Side-chain preferences of a minibinder against a fungal glutathione S-transferase kappa

The target is glutathione S-transferase kappa from Pleosporales, possibly a single domain of it: MAGGKITGYLDCVSPYSYFALLSLDKNRALLERHGVEIDIIPVFLGNKPPWTLPAKGAYSSYDSARAKRYFGVPNVQTPSFFPILSLLPQRALGYIKEAHPDKFISVFLSIYAAMWQDGQDVSKPELLFQILHQHFSDAEVDRIMKSAKTAPYKQLLNDKTKEALDRGAFGCPWFIVRNAKGEEEPFFGSDRRPIPLSTWSRCMEIDCRRGGGPGHVELTPPREL

The starting design is a minibinder of 91 residues: MKTSIISDKEFKELKNNDDSYPKEFKVDELVFAVFKYKGMYAWAVKGPGDKEFFVFSAPTKKELRDYLEDMNSENTLKAKKELLKYLEEIK

Backbone model:
């Protein structure tokens, strides 16, 4: 089954990237069933200035409450130490994507949850260790942390950030959505609403509005891209 | 805040530009800089052996100051005083 591709440039320092990844993960089985390739790329690009956010916090109670309910993450709020230099966690994720692709998304989500739900500064090595121990043995956590400090994985983050910038990114989450015909369209997720499944439907050649019930989403085939 | 990446070569060229004249300093193994960049106020960081800076720009000094004042992360806190000092030295 031929399908499209979703490339997502994400940074743990962006709460909007958290909601975007939750949306993708929630819909992963459906997207994969239709042959859609999902490629999530850690970048260092999510340092949106605080003055462009609602007064106090990244999400106001009025604007973000719907997203928190939908994704089941009621404790999301801007940590007191925001912003951070997310270099260490993002470099670690670059290694994890290569060495442990089956765990990569769940680890990324754990880092988001630690920062945005539990108020942990994930740039601190001790706290990042604690998060990684949820997924890996002590020996493998040591290997991940060591690898994140090496030139290859430092350069990987730089190269992927440059790739995103070259593809028009001005913040995170930044998506490139490719349909089955190979036509690509960029998309920037914002805080005004959860990223709807209709954003992902541009990768598919089926009507996403046909199904019902809790495990289904309505998909509309893209008219054009 | 706008993100860009500049090479060591590009950074050296900024040092030769009177309007950009970056203030560069080291904390632990990190190199930091503060400068005017493309009509904006910028700070930058790179690690040891890195060939490129991550550059973060804001359109006004106040916006960059507010961002730097909010830094409370371990990996930036040691640099905060100098970053703020050099930002205020820019015209």
């Amino acid at each position: 089954m031929a399908g499209g591709k979703i490339t997502g440039y994400l940074d743990c320092v962006s709460p909007y990237s958290y909601f975007a990844l939750l949306s993708l993960d929630k819909n992963r089985a459906l997207l994969e069933r239709h042959g859609v390739e999902i490629d999530i790329i850690p970048v260092f690009l999510g340092n949106k200035p605080p003055w462009t956010l609602p007064a106090k916090g990244a999400y106001s109670s009025y604007d973000s409450a719907r997203a928190k309910r939908y994704f089941g993450v009621p404790n999301v709020q801007t940590p007191s130490f925001f912003p951070i230099l997310s270099l260490l966690p993002q470099r670690a994720l670059g290694y994890i994507k290569e060495a442990h692709p089956d765990k990569f998304i769940s680890v990324f989500l754990s880092i988001y949850a630690a920062m945005w739900q539990d108020g942990q500064d994930v740039s601190k090595p001790e706290l990042l260790f604690q998060i990684l121990h949820q997924h890996f043995s002590d020996a493998e956590v040591d290997r991940i942390m060591k690898s994140a400090k090496t030139a290859p994985y430092k350069q990987l983050l730089n190269d992927k950030t440059k790739e995103a910038l070259d593809r028009g990114a001005f913040g995170c989450p930044w998506f490139i959505v490719r349909n089955a015909k190979g036509e690509e369209e960029p998309f920037f997720g914002s805080d005004r609403r959860p990223i709807p499944l209709s954003t992902w439907s541009r990768c598919m050649e089926i009507d996403c509005r046909r199904g019902g019930g809790p495990g289904h989403v309505e998909l509309t085939p893209p008219r054009e891209l | 805040m706008k993100t860009s990446i500049i090479s060591d070569k590009e950074f050296k060229e900024l040092k030769n530009n009177d309007d950009s004249y970056p203030k560069e300093f080291k904390v632990d193994e990190l190199v930091f800089a503060v400068f005017k960049y493309k009509g904006m106020y910028a700070w930058a960081v790179k690690g040891p052996g890195d060939k490129e800076f991550f550059v973060f720009s804001a359109p006004t000094k106040k916006e960059l100051r507010d961002y730097l004042e909010d830094m409370n992360s371990e990996n930036t806190l040691k640099a905060k005083k100098e970053l703020l000092k050099y930002l205020e030295e820019i015209k």

The site includes target loops around F44 and F81, the nearby P50 and W51, and helical surfaces bearing R91 and the stretch from A151 to L165. In the starting design, binder strand residues I5, F54 and F56 together cover target F44, L87 and T161, while the binder's second helix and following loop reach target P50, F81 and P83. All structures and outcomes here are computed rather than measured, and real binding may differ. Each variant is built on, and compared with, the best design so far, called the incumbent.

The first variant, S4M, alters a serine in the binder's first strand that grazes target L165. Computed binding is essentially unchanged, and the starting design remains the incumbent. Methionine makes the same marginal contact, suggesting that its extra length finds little to cover.

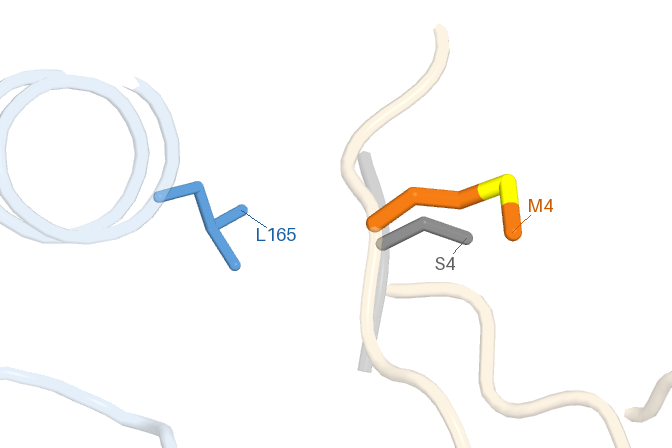
S4M beside target L165, with the old side chain in gray, the new one in orange and the target in blue. Throughout, dashed lines are the polar contacts of just the one model drawn; only those that persist from model to model count as bonds in the text.

One position earlier, T3W replaces a threonine that rests against target L45. Computed binding holds level, so threonine stays. Tryptophan reaches target N47 and F170 as well as L45, and binder M1 and D50 pick up contacts with target W51 and K154, respectively. These additions do not explain the flat result.

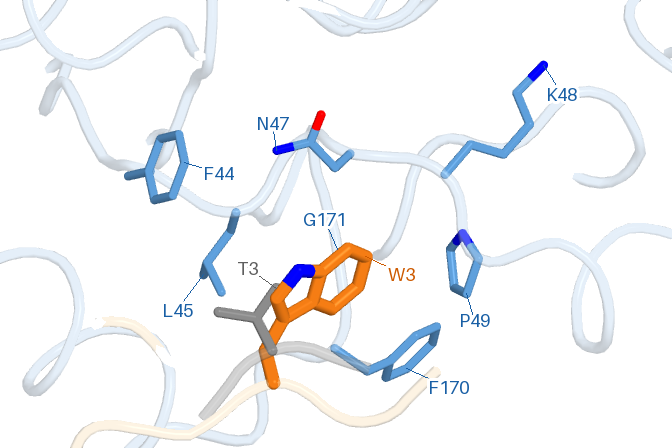
T3W among target residues including L45, N47 and F170.

In the fifth strand, A58W enlarges an alanine that lies against target W51. Computed binding goes up, and this variant becomes the incumbent. The tryptophan meets target P49 instead, while binder N75 gains a hydrogen bond to target S123. An aromatic ring against proline may help, as may a small shift in how the binder sits.

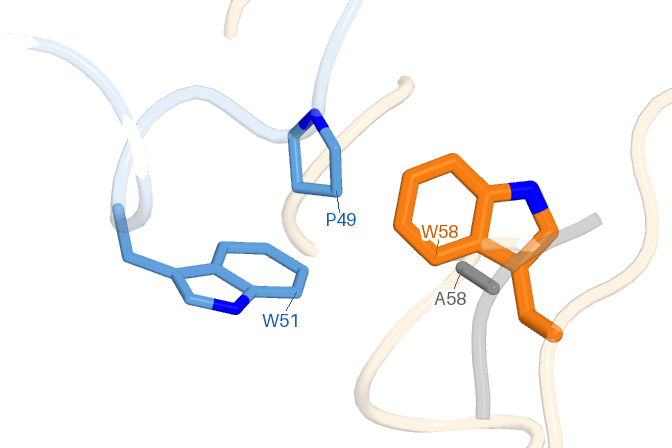
A58W with target P49 and W51.

The mutation I5V shortens a first-strand isoleucine nestled among target N158, T161, K162 and L165. Here computed binding goes down, and isoleucine is retained. The valine variant cannot be placed reliably, so its contacts are unknown. The missing methyl group plausibly helps to fill the space against the target helix.

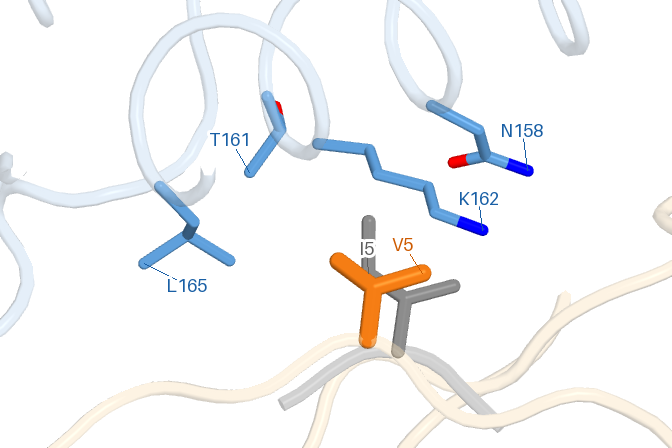
I5V with target N158, T161, K162 and L165.

In the second helix, D70S replaces an aspartate that sits against target P50. Computed binding goes up sharply, and the mutation joins W58 in the incumbent. Serine touches the same proline, while binder W43 loses contact with target L85. No new contact explains the gain, but a small neutral side chain is probably cheaper to shield from water than a carboxylate.

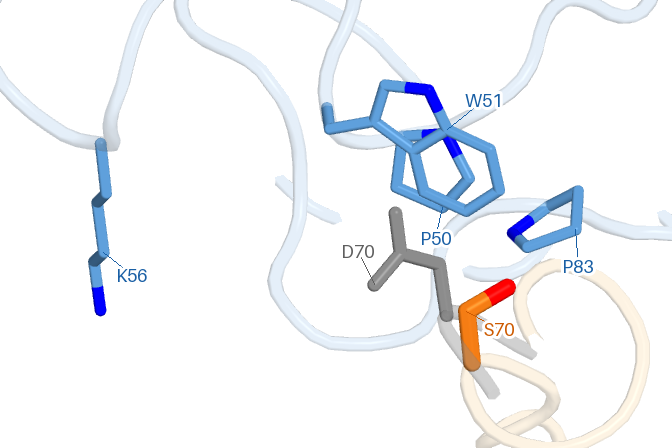
D70S with target P50, W51, K56 and P83.

A turn away, Y67I exchanges a tyrosine in contact with target P49, P50 and P83. There is no appreciable change in computed binding, and the incumbent stands. Isoleucine lies against target P49 and W51, so one set of nonpolar contacts may substitute for another.

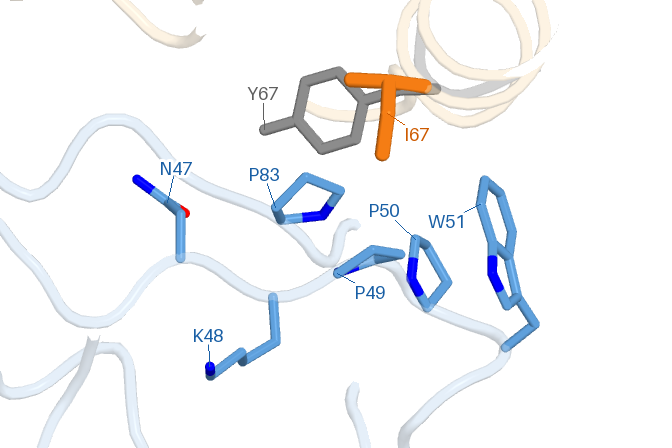
Y67I among target residues including P49, P50, W51 and P83.

The variant V45A trims a fourth-strand valine that only brushes target L85. Computed binding goes down, so valine is kept. Alanine has no persistent target contact, and binder W58, Y67 and S70 lose packing at target P49 or P50, although binder M1 and T3 gain contacts at target G46 and L45. Such scattered changes suggest that valine supports the shape of the binding face.

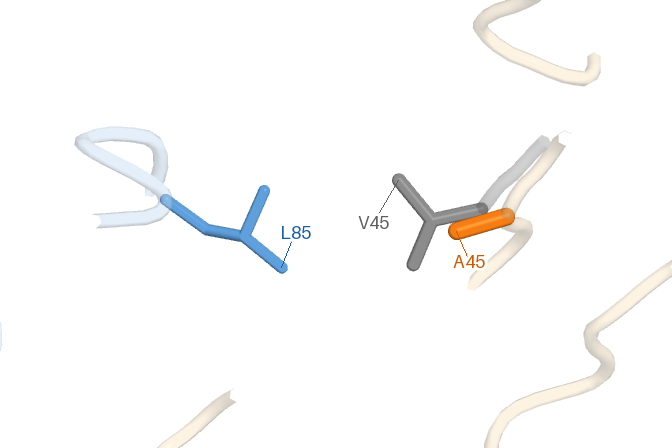
V45A beside target L85.

In the fifth strand, E52G removes a glutamate that forms a salt bridge with target K162 and hydrogen bonds with Q155 and N158, close to the like-charged D159. Computed binding goes down steeply, and the variant is set aside. Glycine keeps none of these interactions. Binder D50 also loses its salt bridge to target K154 and binder W58 leaves target P49, though binder S73 gains contacts with target P83 and I84. The missing polar contacts need not be the main cause, since glycine may also loosen the strand.

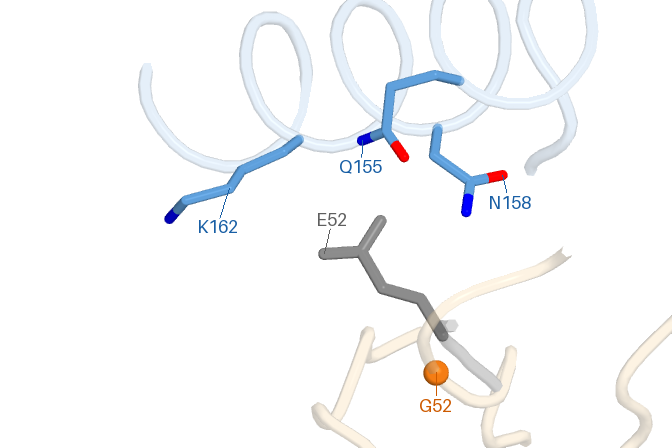
E52G with target Q155, N158 and K162.

The mutation G47D places an aspartate at a binder loop position with no lasting target contact. With it computed binding goes up, and D47 is carried forward. The carboxylate forms salt bridges with target R91 and K154 and also lies against that lysine. This pairing apparently outweighs the contacts lost by binder D50, E52 and Y67 with target K154, N158 and P50, respectively.

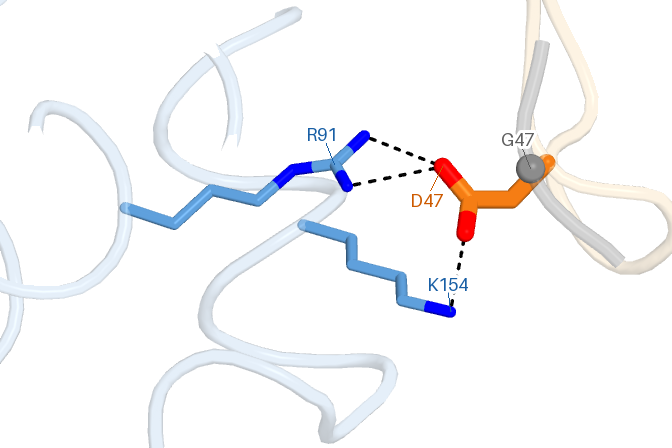
G47D with target R91 and K154.

Returning to the second helix, Y67E puts an acid in place of the tyrosine, which now rests on target P49 and P83. Computed binding stays about the same, and tyrosine remains. Glutamate only skims target N47 and P49, but binder I5 and E52 gain contacts with target N158, and binder S73 forms a backbone hydrogen bond with target F81. These adjustments may compensate, or the ring may simply contribute little.

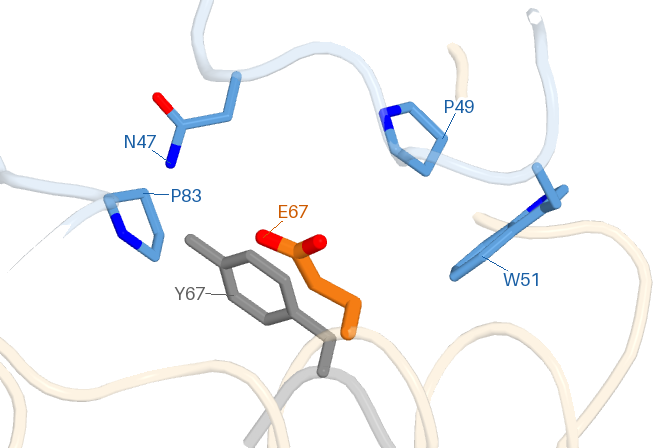
Y67E with target N47, P49, W51 and P83.

The next variant combines W58Y and D66L. The strand tryptophan by now has no stable target contact, and the helix aspartate lightly touches target W51. Computed binding goes up, and both mutations enter the incumbent. Y58 grazes target P49 and W51, while L66 and binder E63 settle against W51. Binder V45 and N72 gain contacts with target F44 and F81, and binder Y67 leaves target P49. Better coverage of W51 is a plausible cause, but neither mutation can be credited alone.

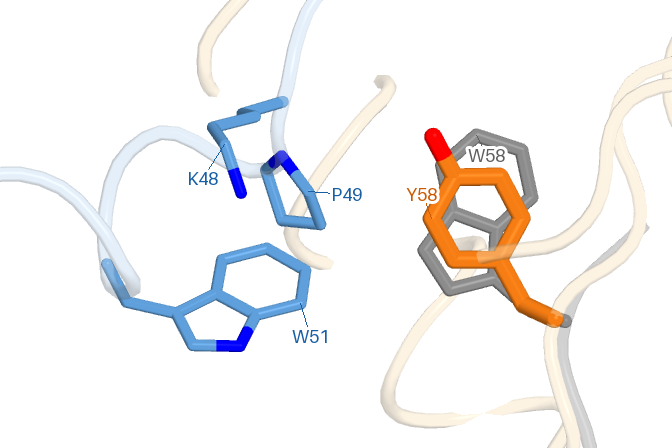
W58Y with target K48, P49 and W51.

In the binder loop that carries D47, D50M replaces an aspartate salt-bridged to target R91. Computed binding goes up, making this the new incumbent. Methionine lies along target K154 and Q155, and binder E52 regains hydrogen bonds to target Q155 and N158, while binder V45 parts from target F44. With D47 already pairing with R91, position 50 probably contributes more through packing than through another negative charge.

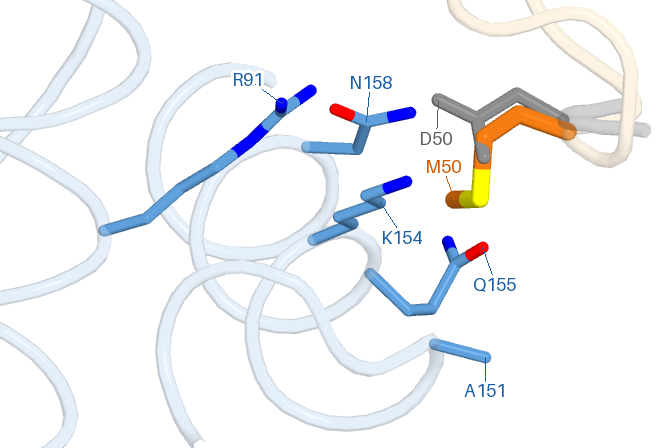
D50M with target R91, A151, K154, Q155 and N158.

The mutation L66E introduces a charge where the helix leucine meets target W51. Computed binding scarcely moves, and leucine is retained. Glutamate also rests against the indole ring, presumably through its methylene groups, leaving the charged end free to face water.

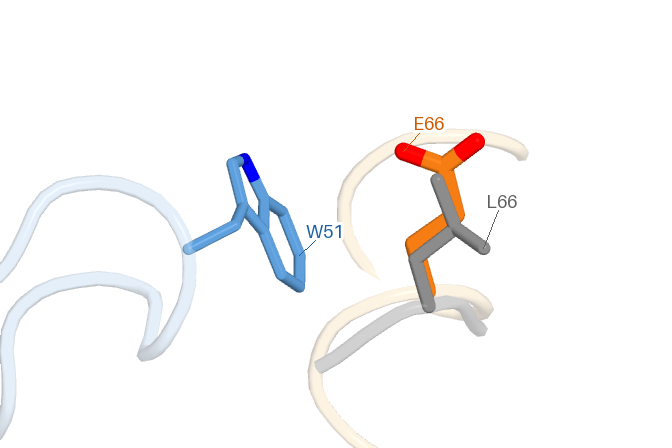
L66E beside target W51.

Another variant pairs M1Q with E52A. The binder's terminal methionine brushes target L45, G46 and N47, while the glutamate bonds with target Q155, N158 and K162, near D159. Computed binding is about level, and neither mutation is kept. Q1 grazes target K48, A52 only brushes target N158, and binder T3, F56 and Y67 lose contacts along target L45 to N47. The contrast with E52G suggests that strand stability matters more than the salt bridge, although compensation by M1Q cannot be excluded and the surrounding design has changed.

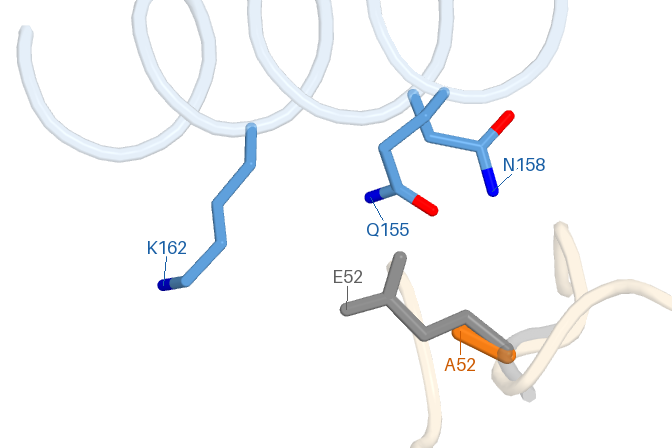
E52A with target Q155, N158 and K162.

With L66M, the leucine against target W51 gives way to a more flexible nonpolar residue. Computed binding shows no clear change, so the incumbent stays. Methionine keeps the same contact, consistent with a position that accepts various side chains long enough to reach the ring.

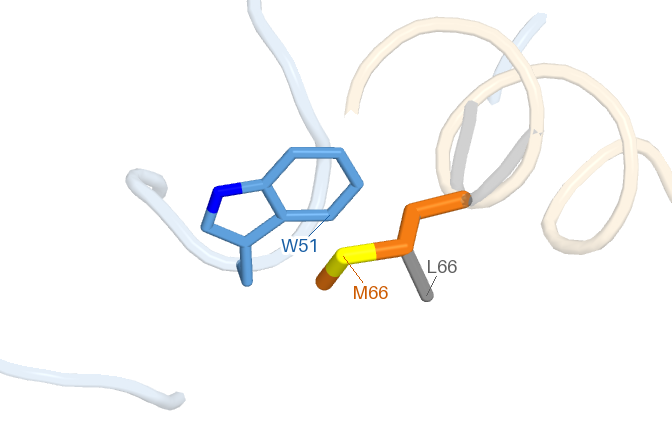
L66M beside target W51.

The best design overall is the incumbent established by D50M, which carries G47D, D50M, W58Y, D66L and D70S. Its computed binding is far above that of the starting design, and its interface is predicted with confidence.

Its sequence is: MKTSIISDKEFKELKNNDDSYPKEFKVDELVFAVFKYKGMYAWAVKDPGMKEFFVFSYPTKKELRLYLESMNSENTLKAKKELLKYLEEIK

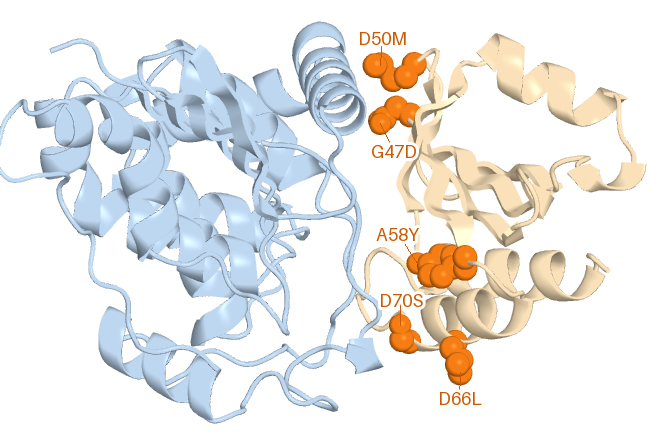
The final complex, with the target in pale blue, the binder in pale orange and the side chains that differ from the start as orange spheres.

Against this target, the predictions favor a nonpolar strand surface, with binder I5 against target T161, K162 and L165, and binder F54 and F56 over target F44. Binder F32, W43 and T76 surround target L85, and binder N72 to N75 make polar contacts with target S80, F81, D121, S123 and K124. Of these binder positions only 5 is varied, so the roles of the others rest on the modelled structure alone.

Around that surface, the predictions favor an acid at binder position 47 facing target R91 and K154, methionine at 50 along target K154 and Q155, and especially serine rather than aspartate at 70 against target P50. Binder Y58 and L66 are favored as a pair near target W51, although 66 also accepts glutamate or methionine, and positions 3, 4 and 67 tolerate the substitutions tried. The changes to avoid, as far as computed binding shows, are shortening binder I5 or V45, restoring aspartate at 70, and placing glycine in the strand at 52.